The starting design is a nanobody set against a HigA family addiction module antitoxin from Desulfovibrionaceae. Its CDR2 lies along a helical face of the target, while CDR1 and CDR3 meet the N-terminal loop and CDR3 reaches a helix near the C-terminus. All structures here are predicted, and every outcome is computed from them rather than measured. Numbering is sequential along each chain, not by an antibody scheme.

Target: MDLFQEHPGIELRNIIKQKDMNISEFARMIDVSPSRINEIVHAKRSITLDTAIRLAKALNTTTKYWMEKQVDYDIAQLHS

Starting binder: EVQLQASGGGFVQPGGSLRLSCAASGATSNSPRMGWFRQAPGKEREFVSAISLGELTVHYYADSVKGRFTISRDNSKNTVYLQMNSLRAEDTATYYCAWRVKVGFGGYYDYWGQGTQVTVSS

The two are predicted to dock like this:
């Protein structure tokens, strides 16, 4: 098991929980389909640039914040 | 190089509370996560809780400790705390703090502190 589970969806899931929201509410807030958010938070789908832009706006981060986490995860998986 | 000092363990009765501390010294820049793991005798080390730093502060909890444990950080002291309430016998373990530092694309180096023993027994 990886030490800290680094898929960016794990962080996103915990952010949604901290906001006391469900996945459908959060997806609606950022204008992304609920199924896409659900797949991301369960580590079944990568965060795309479009989704990263929307997350950055909604959460007051840079777009780079999300893209770097996704890239780091993808690279780490090459050796698993 | 990061050095970690964990403290606050001890002997406590079921239902009691303990607060663990993990102080870090050395180069701590570019550290996305600090957290706590535990290992009971004869068992694999398991994740307990973590706090991520960066553009956001995010708290993580294993299902087995949600609602009972609270992780927090004092950035001015480079210290992470784990408040453990409603302790149970199954929480008995050596608790280790860990500090993850990014060292490249997809690369991380994990620093580990010495363990602190938590024993929950009547």
């Amino acid at each position: 098991m990886d030490l800290f589970q680094e898929h960016p969806g794990i962080e996103l899931r915990n952010i949604i929980k901290q906001k006391d929201m469900n996945i459908s509410e959060f997806a609606r807030m950022i204008d992304v389909s609920p199924s896409r958010i659900n797949e991301i938070v369960h580590a079944k789908r990568s965060i795309t640039l479009d989704t990263a832009i929307r997350l950055a706006k909604a959460l007051n981060t840079t777009t780079k914040y999300w893209m770097e986490k996704q890239v780091d995860y993808d690279i780490a998986q090459l050796h698993s | 190089e990061v050095q970690l000092q964990a403290s606050g363990g001890g002997f406590v009765q079921p239902g009691g509370s303990l607060r663990l501390s993990c102080a870090a010294s050395g180069a701590t820049s570019n550290s996305p996560r600090m957290g706590w793991f535990r290992q009971a005798p004869g068992k694999e080390r398991e994740f307990v809780s973590a706090i991520s730093l960066g553009e956001l502060t995010v708290h993580y909890y294993a299902d087995s400790v949600k609602g009972r444990f609270t992780i927090s950080r004092d950035n001015s002291k480079n210290t992470v705390y784990l408040q453990m309430n409603s302790l149970r016998a199954e929480d008995t373990a050596t608790y280790y703090c860990a500090w993850r530092v990014k060292v490249g694309f997809g690369g991380y180096y994990d620093y580990w502190g010495q363990g602190t023993q938590v024993t929950v027994s009547s």

In CDR2, E55 hydrogen-bonds to target T62, L56 and V58 share target I15, and H59 bonds to target Q18. Binder R33 and R100 form salt bridges with target E6, and several binder side chains surround target F4.

Scoring the first variant, G35->P in CDR1 with K102->R and D110->Y in CDR3, places its predicted binding below the starting design. R102 keeps the salt bridge to target D72, but Y110 only grazes target D2 and F4. Binder A50 and A98 lose target F4, perhaps because the rigid proline disturbs the neighboring strands.

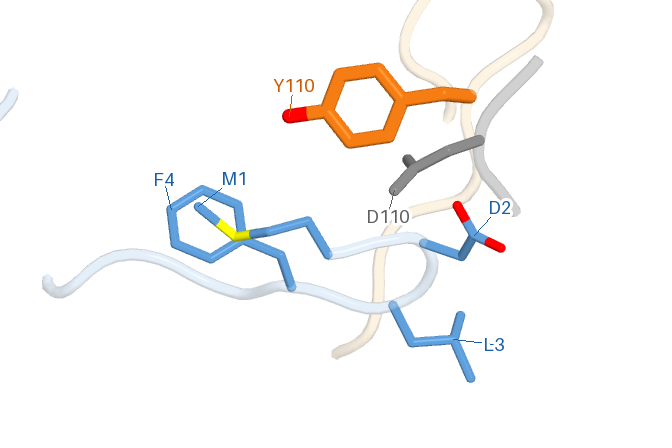
D110->Y is shown with target M1, D2, L3 and F4, the old side chain in gray, the new in orange and the target in blue. Here and below, any dashes link polar atoms that lie close in one sampled model; the text follows the consensus of the predictions, so the two can differ.

For R33->V, E55->D and R100->G, one swap in each CDR, predicted binding is far lower, and the binder cannot be placed reliably. Both arginines that paired with target E6 are gone, and the shorter aspartate may not reach target T62.

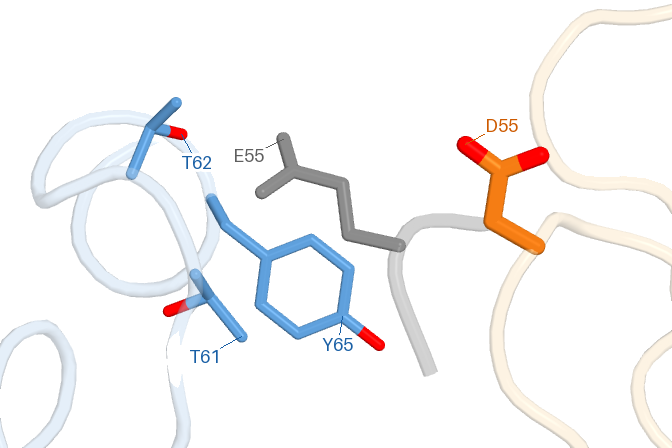
E55->D is laid onto the earlier pose beside target T61, T62 and Y65.

The binder with L56->F and T57->H in CDR2 and G106->L in CDR3 is expected to underperform the starting design badly. Its position is uncertain. L56 sat among target I15, T61 and Y65, where a phenyl ring may be too large.

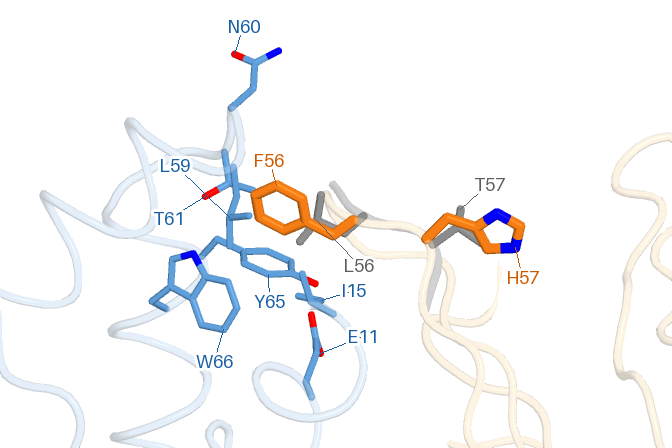
L56->F and T57->H are laid onto the earlier pose with target I15, L59, T61 and Y65.

The modelled interaction suffers greatly with R33->H, G35->S and V58->L, and no dependable pose emerges. Histidine is shorter than arginine and mostly neutral, a poor partner for target E6. Leucine may crowd the spot V58 filled against target E11, N14 and I15.

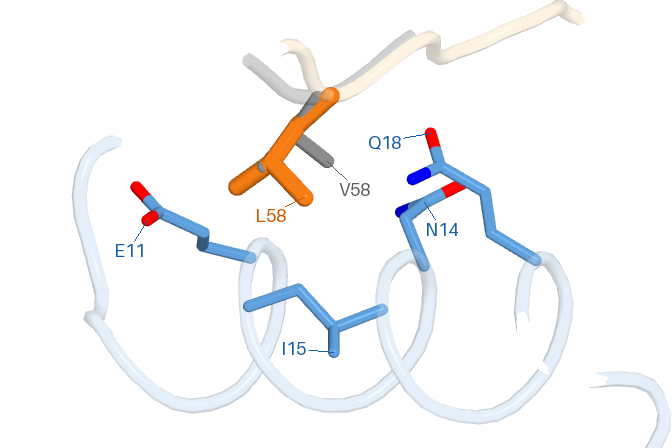
V58->L is laid onto the earlier pose beside target E11, N14, I15 and Q18.

G35->S, L56->N and the CDR3 swap F105->L are predicted to be strongly unfavorable, again with no settled pose. Asparagine brings a polar amide to a largely nonpolar site, and leucine replaces the ring that rested on target I75.

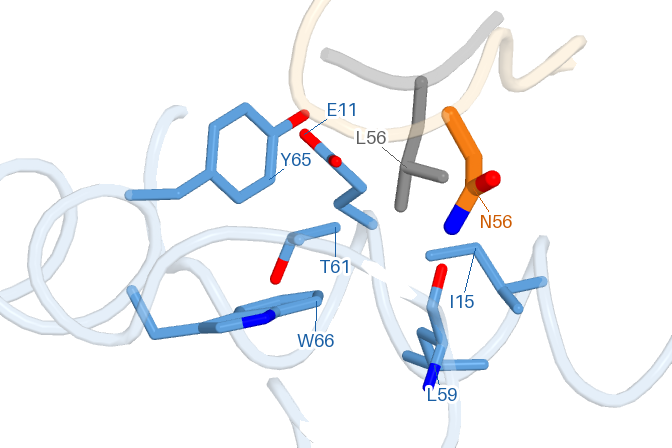
L56->N is laid onto the earlier pose near target I15, T61 and Y65.

Evaluating G35->Q, K102->R and the CDR3 swap G107->I puts predicted binding above the starting design. The binder shifts, and R102 bridges to target E68 as well as D72. I107 gains packing on target M1, and the backbones of binder G106 and Y108 bond to those of target F4 and D2. Q35 makes no lasting contact. K102->R was also in the weaker first variant, so it does not guarantee a gain. All three swaps are carried forward as the best design so far.

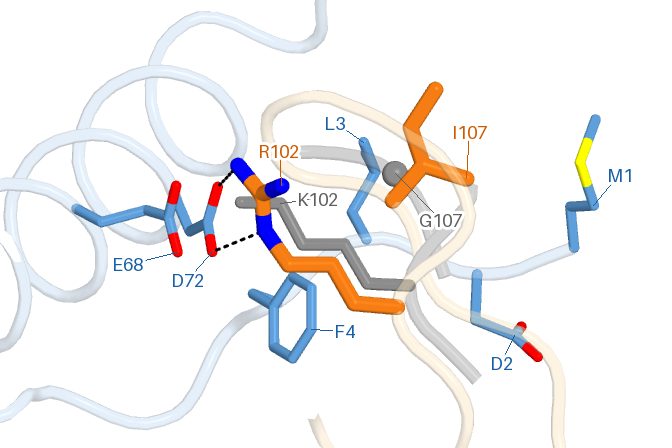
K102->R and G107->I are shown with target M1, F4, E68 and D72.

For V58->I, G106->H and I107->E, computed binding is far lower than for the best design so far, and the placement is unreliable. Glutamate replaces the nonpolar contact with target M1 by a charge near acidic target D2, while the other swaps add bulk at existing contacts.

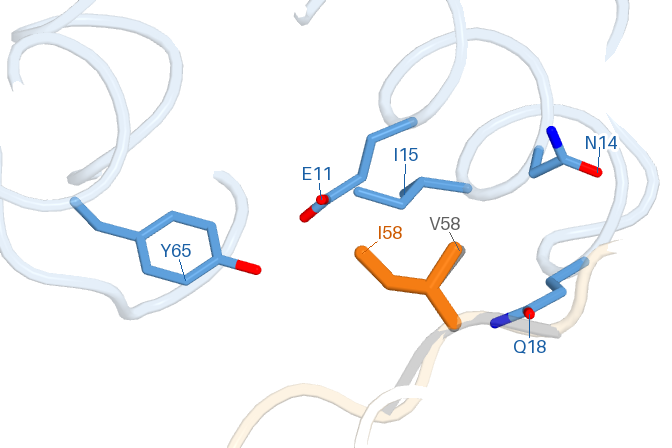
V58->I is laid onto the earlier pose beside target E11, N14, I15 and Q18.

The binder with S52->K in CDR2 and G106->K and Y109->R in CDR3 is predicted to fall well short. The lysines make new salt bridges, K52 with target E11 and K106 with target D72. However, the binder moves, R102 loses D72, position 106 loses its backbone bonds and position 109 leaves target M1. The new charge pairs apparently do not repay those losses.

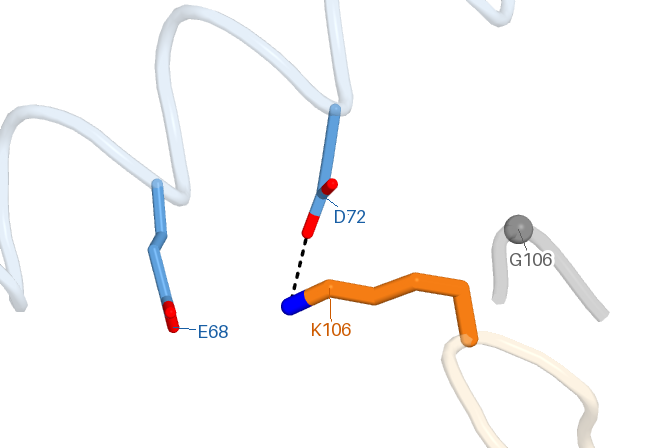
G106->K is shown with target E68 and D72, the old binder laid onto the new pose.

The modelled interaction suffers with N30->S and P32->D in CDR1 plus Y109->R. Neither CDR1 position had a stable contact, and D32 now pairs with target K69, although binder R33 also approaches that like charge. Binder positions 103, 107 and 109 all release target M1, suggesting a looser hold on the N-terminus.

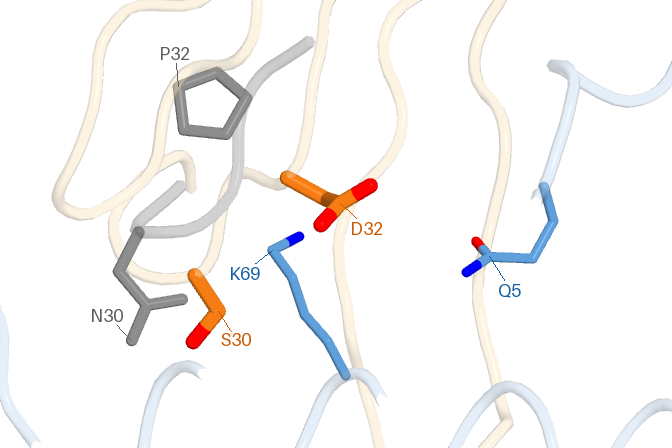
P32->D and N30->S are shown with target Q5 and K69.

E55->D, V58->Y and Y108->D are expected to be highly unfavorable and yield no trustworthy pose. Tyrosine is much larger than the valine beside target I15, and aspartate replaces a ring that lay across target D2, L3 and F4, possibly repelling D2.

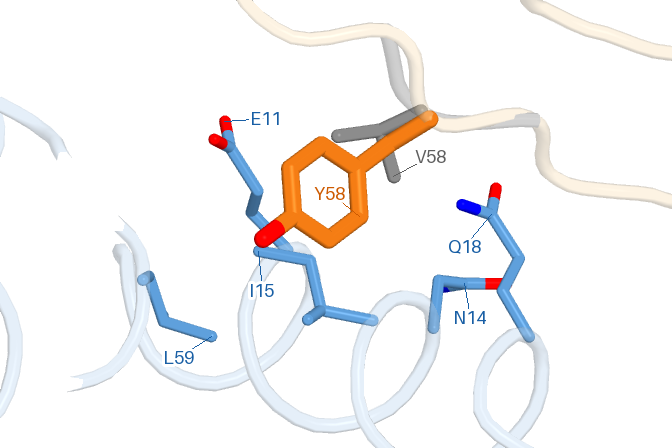
V58->Y is laid onto the earlier pose near target E11, N14, I15 and Q18.

Scoring V58->T, I107->S and Y108->I places predicted binding far below the best design so far. Threonine has valine's shape but is polar, and it keeps target E11 while losing N14 and I15. In the shifted complex, binder T57 and H59 lose their bonds to target Q18, and positions 107 and 108 disengage from the N-terminal loop.

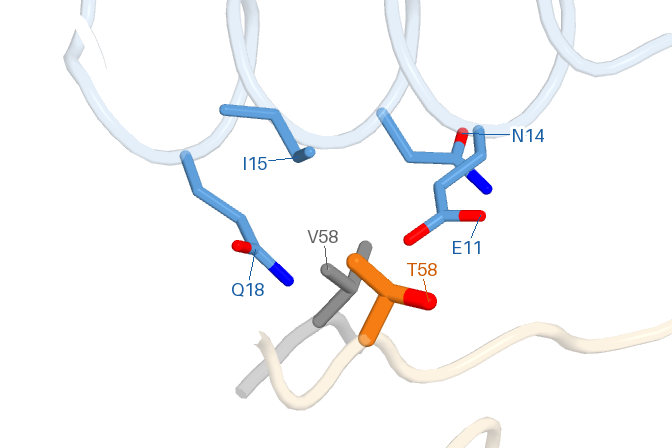
V58->T is shown with target E11, N14, I15 and Q18.

For R33->K, L56->F and V58->I, predicted binding is much lower, with no credible pose. Lysine keeps the charge facing target E6 but has less reach than arginine. Both CDR2 swaps enlarge side chains on target I15, which may overfill that site.

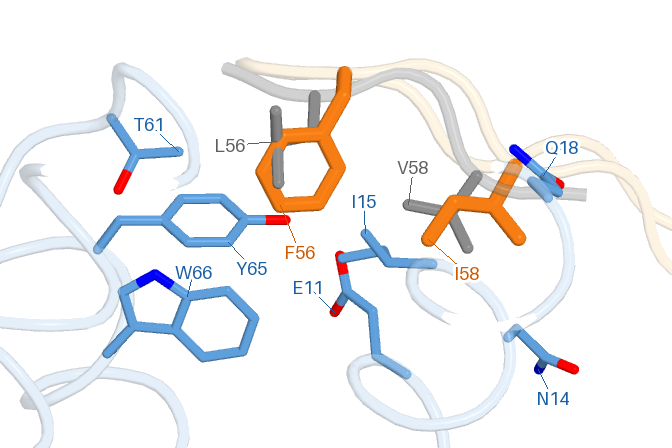
L56->F and V58->I are shown with target N14, I15, T61 and Y65.

The binder with G104->Y, I107->T and Y108->L, all in CDR3, is modelled to underperform the best design so far. Y104 finds no partner, T107 loses target M1, and L108 loses the backbone bond to target D2 and only brushes F4. Binder G106 also loses its bond to F4, so the loops seem to come apart.

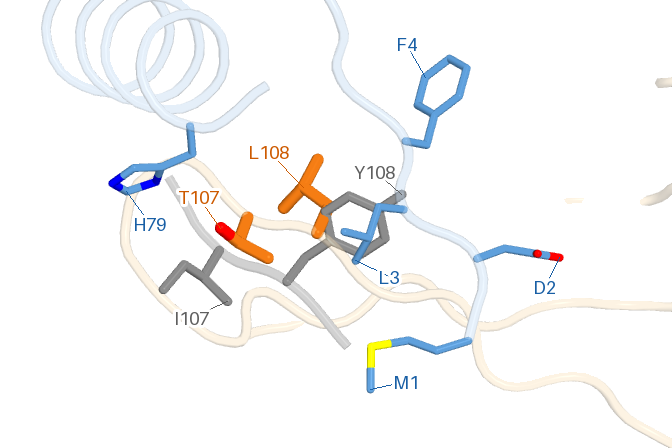
Y108->L and I107->T are shown with target M1, D2, L3 and F4.

The computed interaction suffers severely with R33->H, T57->V and R100->S, leaving the pose unresolved. T57 bonded to target Q18 through its backbone, which valine retains, and R100 had no stable contact in this design. Losing the R33 salt bridge to target E6 is therefore a plausible cause.

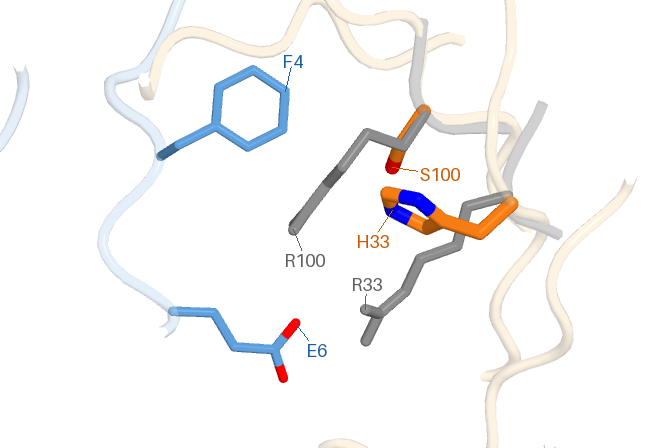
R33->H and R100->S are laid onto the earlier pose beside target F4 and E6.

S52->K, E55->G and R102->K are predicted to be very unfavorable. K52 gains a salt bridge to target E11 and a hydrogen bond to Y65, but glycine gives up all that E55 did at target T61, T62 and Y65. K102 keeps target D72 without E68, and binder G106 loses its backbone bonds.

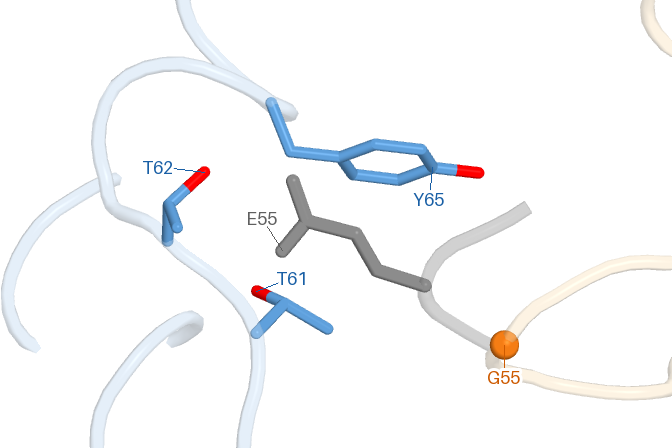
E55->G is shown with target T61, T62 and Y65.

Evaluating L56->I, G106->F and D110->R puts predicted binding above the best design so far. F106 keeps glycine's backbone bonds and adds a ring against target L3, D72, I75, A76 and H79, plausibly filling a largely nonpolar space between the N-terminal loop and the helix. I56 retains target I15, L59 and T61 but not Y65, and R110 only skims target D2. All three swaps are kept, though their separate effects are unknown.

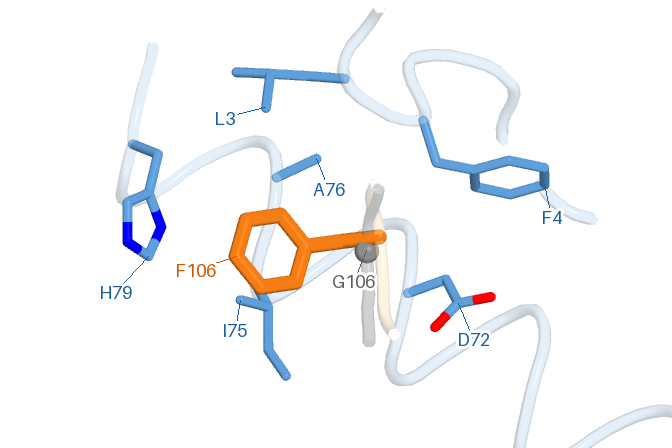
G106->F is shown with target L3, F4, D72, I75, A76 and H79.

For P32->D, E55->Q and Y108->T, expected binding is far lower than for the new best design. D32 has no partner, and Q55 keeps the hydrogen bonds to target T62 without the charge. T108 trades contacts with target D2 and F4 for a bond to Q5, and binder F106 loses its bond to target D72. These modest changes do not readily explain so large a drop.

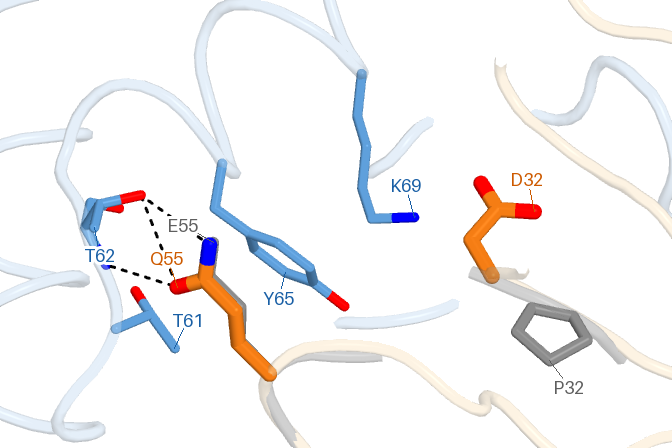
E55->Q and P32->D are shown with target T61, T62, Y65 and K69.

The binder with Q35->G, I107->H and Y108->T is predicted to outbind the best design so far. Position 35 returns to glycine, still without contact. H107 leaves target M1 to pack on F4, taking over the backbone bond from binder F106. T108 covers target M1 and L3 and bonds to the backbone of D2, while binder R100 regains target E6. Y108->T was also in the preceding variant, so its value may depend on its neighbors. All three swaps are carried forward.

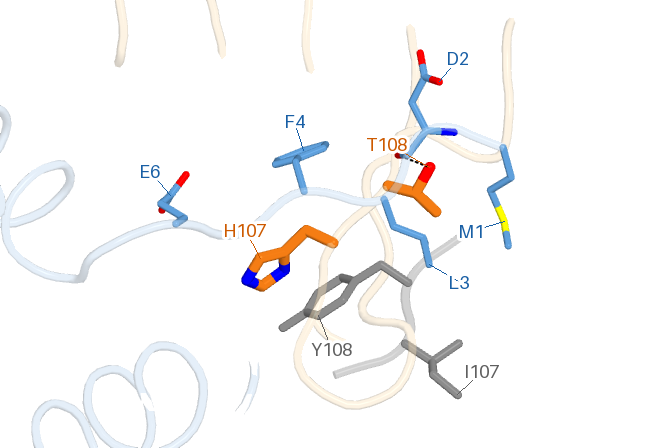
Y108->T and I107->H are shown with target M1, D2, L3, F4 and E6, the old binder laid onto the new pose.

The modelled interaction suffers heavily with I56->S, F106->R and R110->Y, and no reliable pose is found. Serine removes the nonpolar bulk against target I15 and T61, and arginine puts a charge where the ring met target L3, F4, A76 and H79. R110 had little contact to lose.

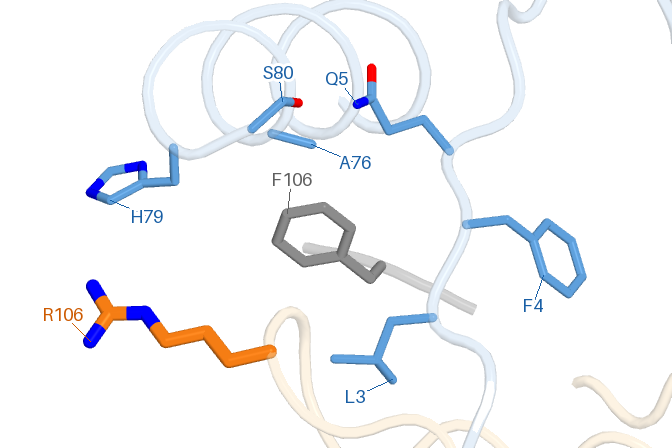
F106->R is laid onto the earlier pose near target L3, F4, A76 and H79.

The best design overall is the one produced by Q35->G, I107->H and Y108->T. It differs from the start by L56->I, K102->R, G106->F, G107->H, Y108->T and D110->R, with a confidently modelled interface and far better predicted binding.

Final binder: EVQLQASGGGFVQPGGSLRLSCAASGATSNSPRMGWFRQAPGKEREFVSAISLGEITVHYYADSVKGRFTISRDNSKNTVYLQMNSLRAEDTATYYCAWRVRVGFFHTYRYWGQGTQVTVSS

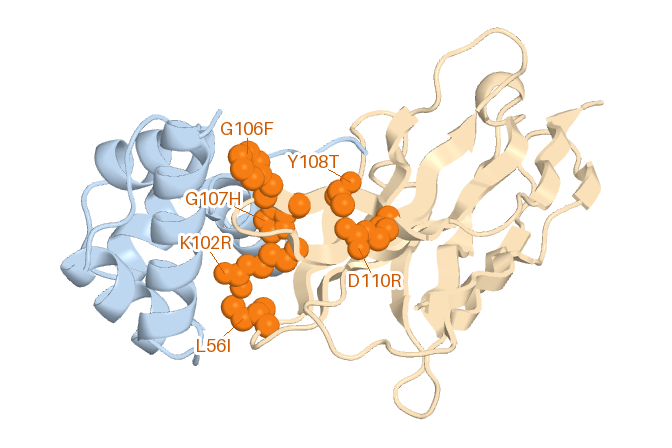
The final complex shows the target in pale blue, the binder in pale orange and the side chains that differ from the start as orange spheres.

Because the swaps came in groups, preferences at single positions are inferences. On the target's helical face, the predictions favor glutamate at binder position 55 for target T62, leucine or isoleucine at 56 and valine at 58 for target I15, and H59 for target Q18. They favor arginines at 33 and 100 for target E6, and at 102 for target D72. In CDR3 they favor phenylalanines at 105 and 106 against the helix bearing target I75 and A76, with H107 and T108 together packing on and hydrogen-bonding to the target's N-terminal loop. They disfavor replacing R33, E55 or V58, even conservatively, as well as aromatic or polar side chains at 56, positive charge at 106, and new salt bridges gained at the expense of existing packing and backbone bonds.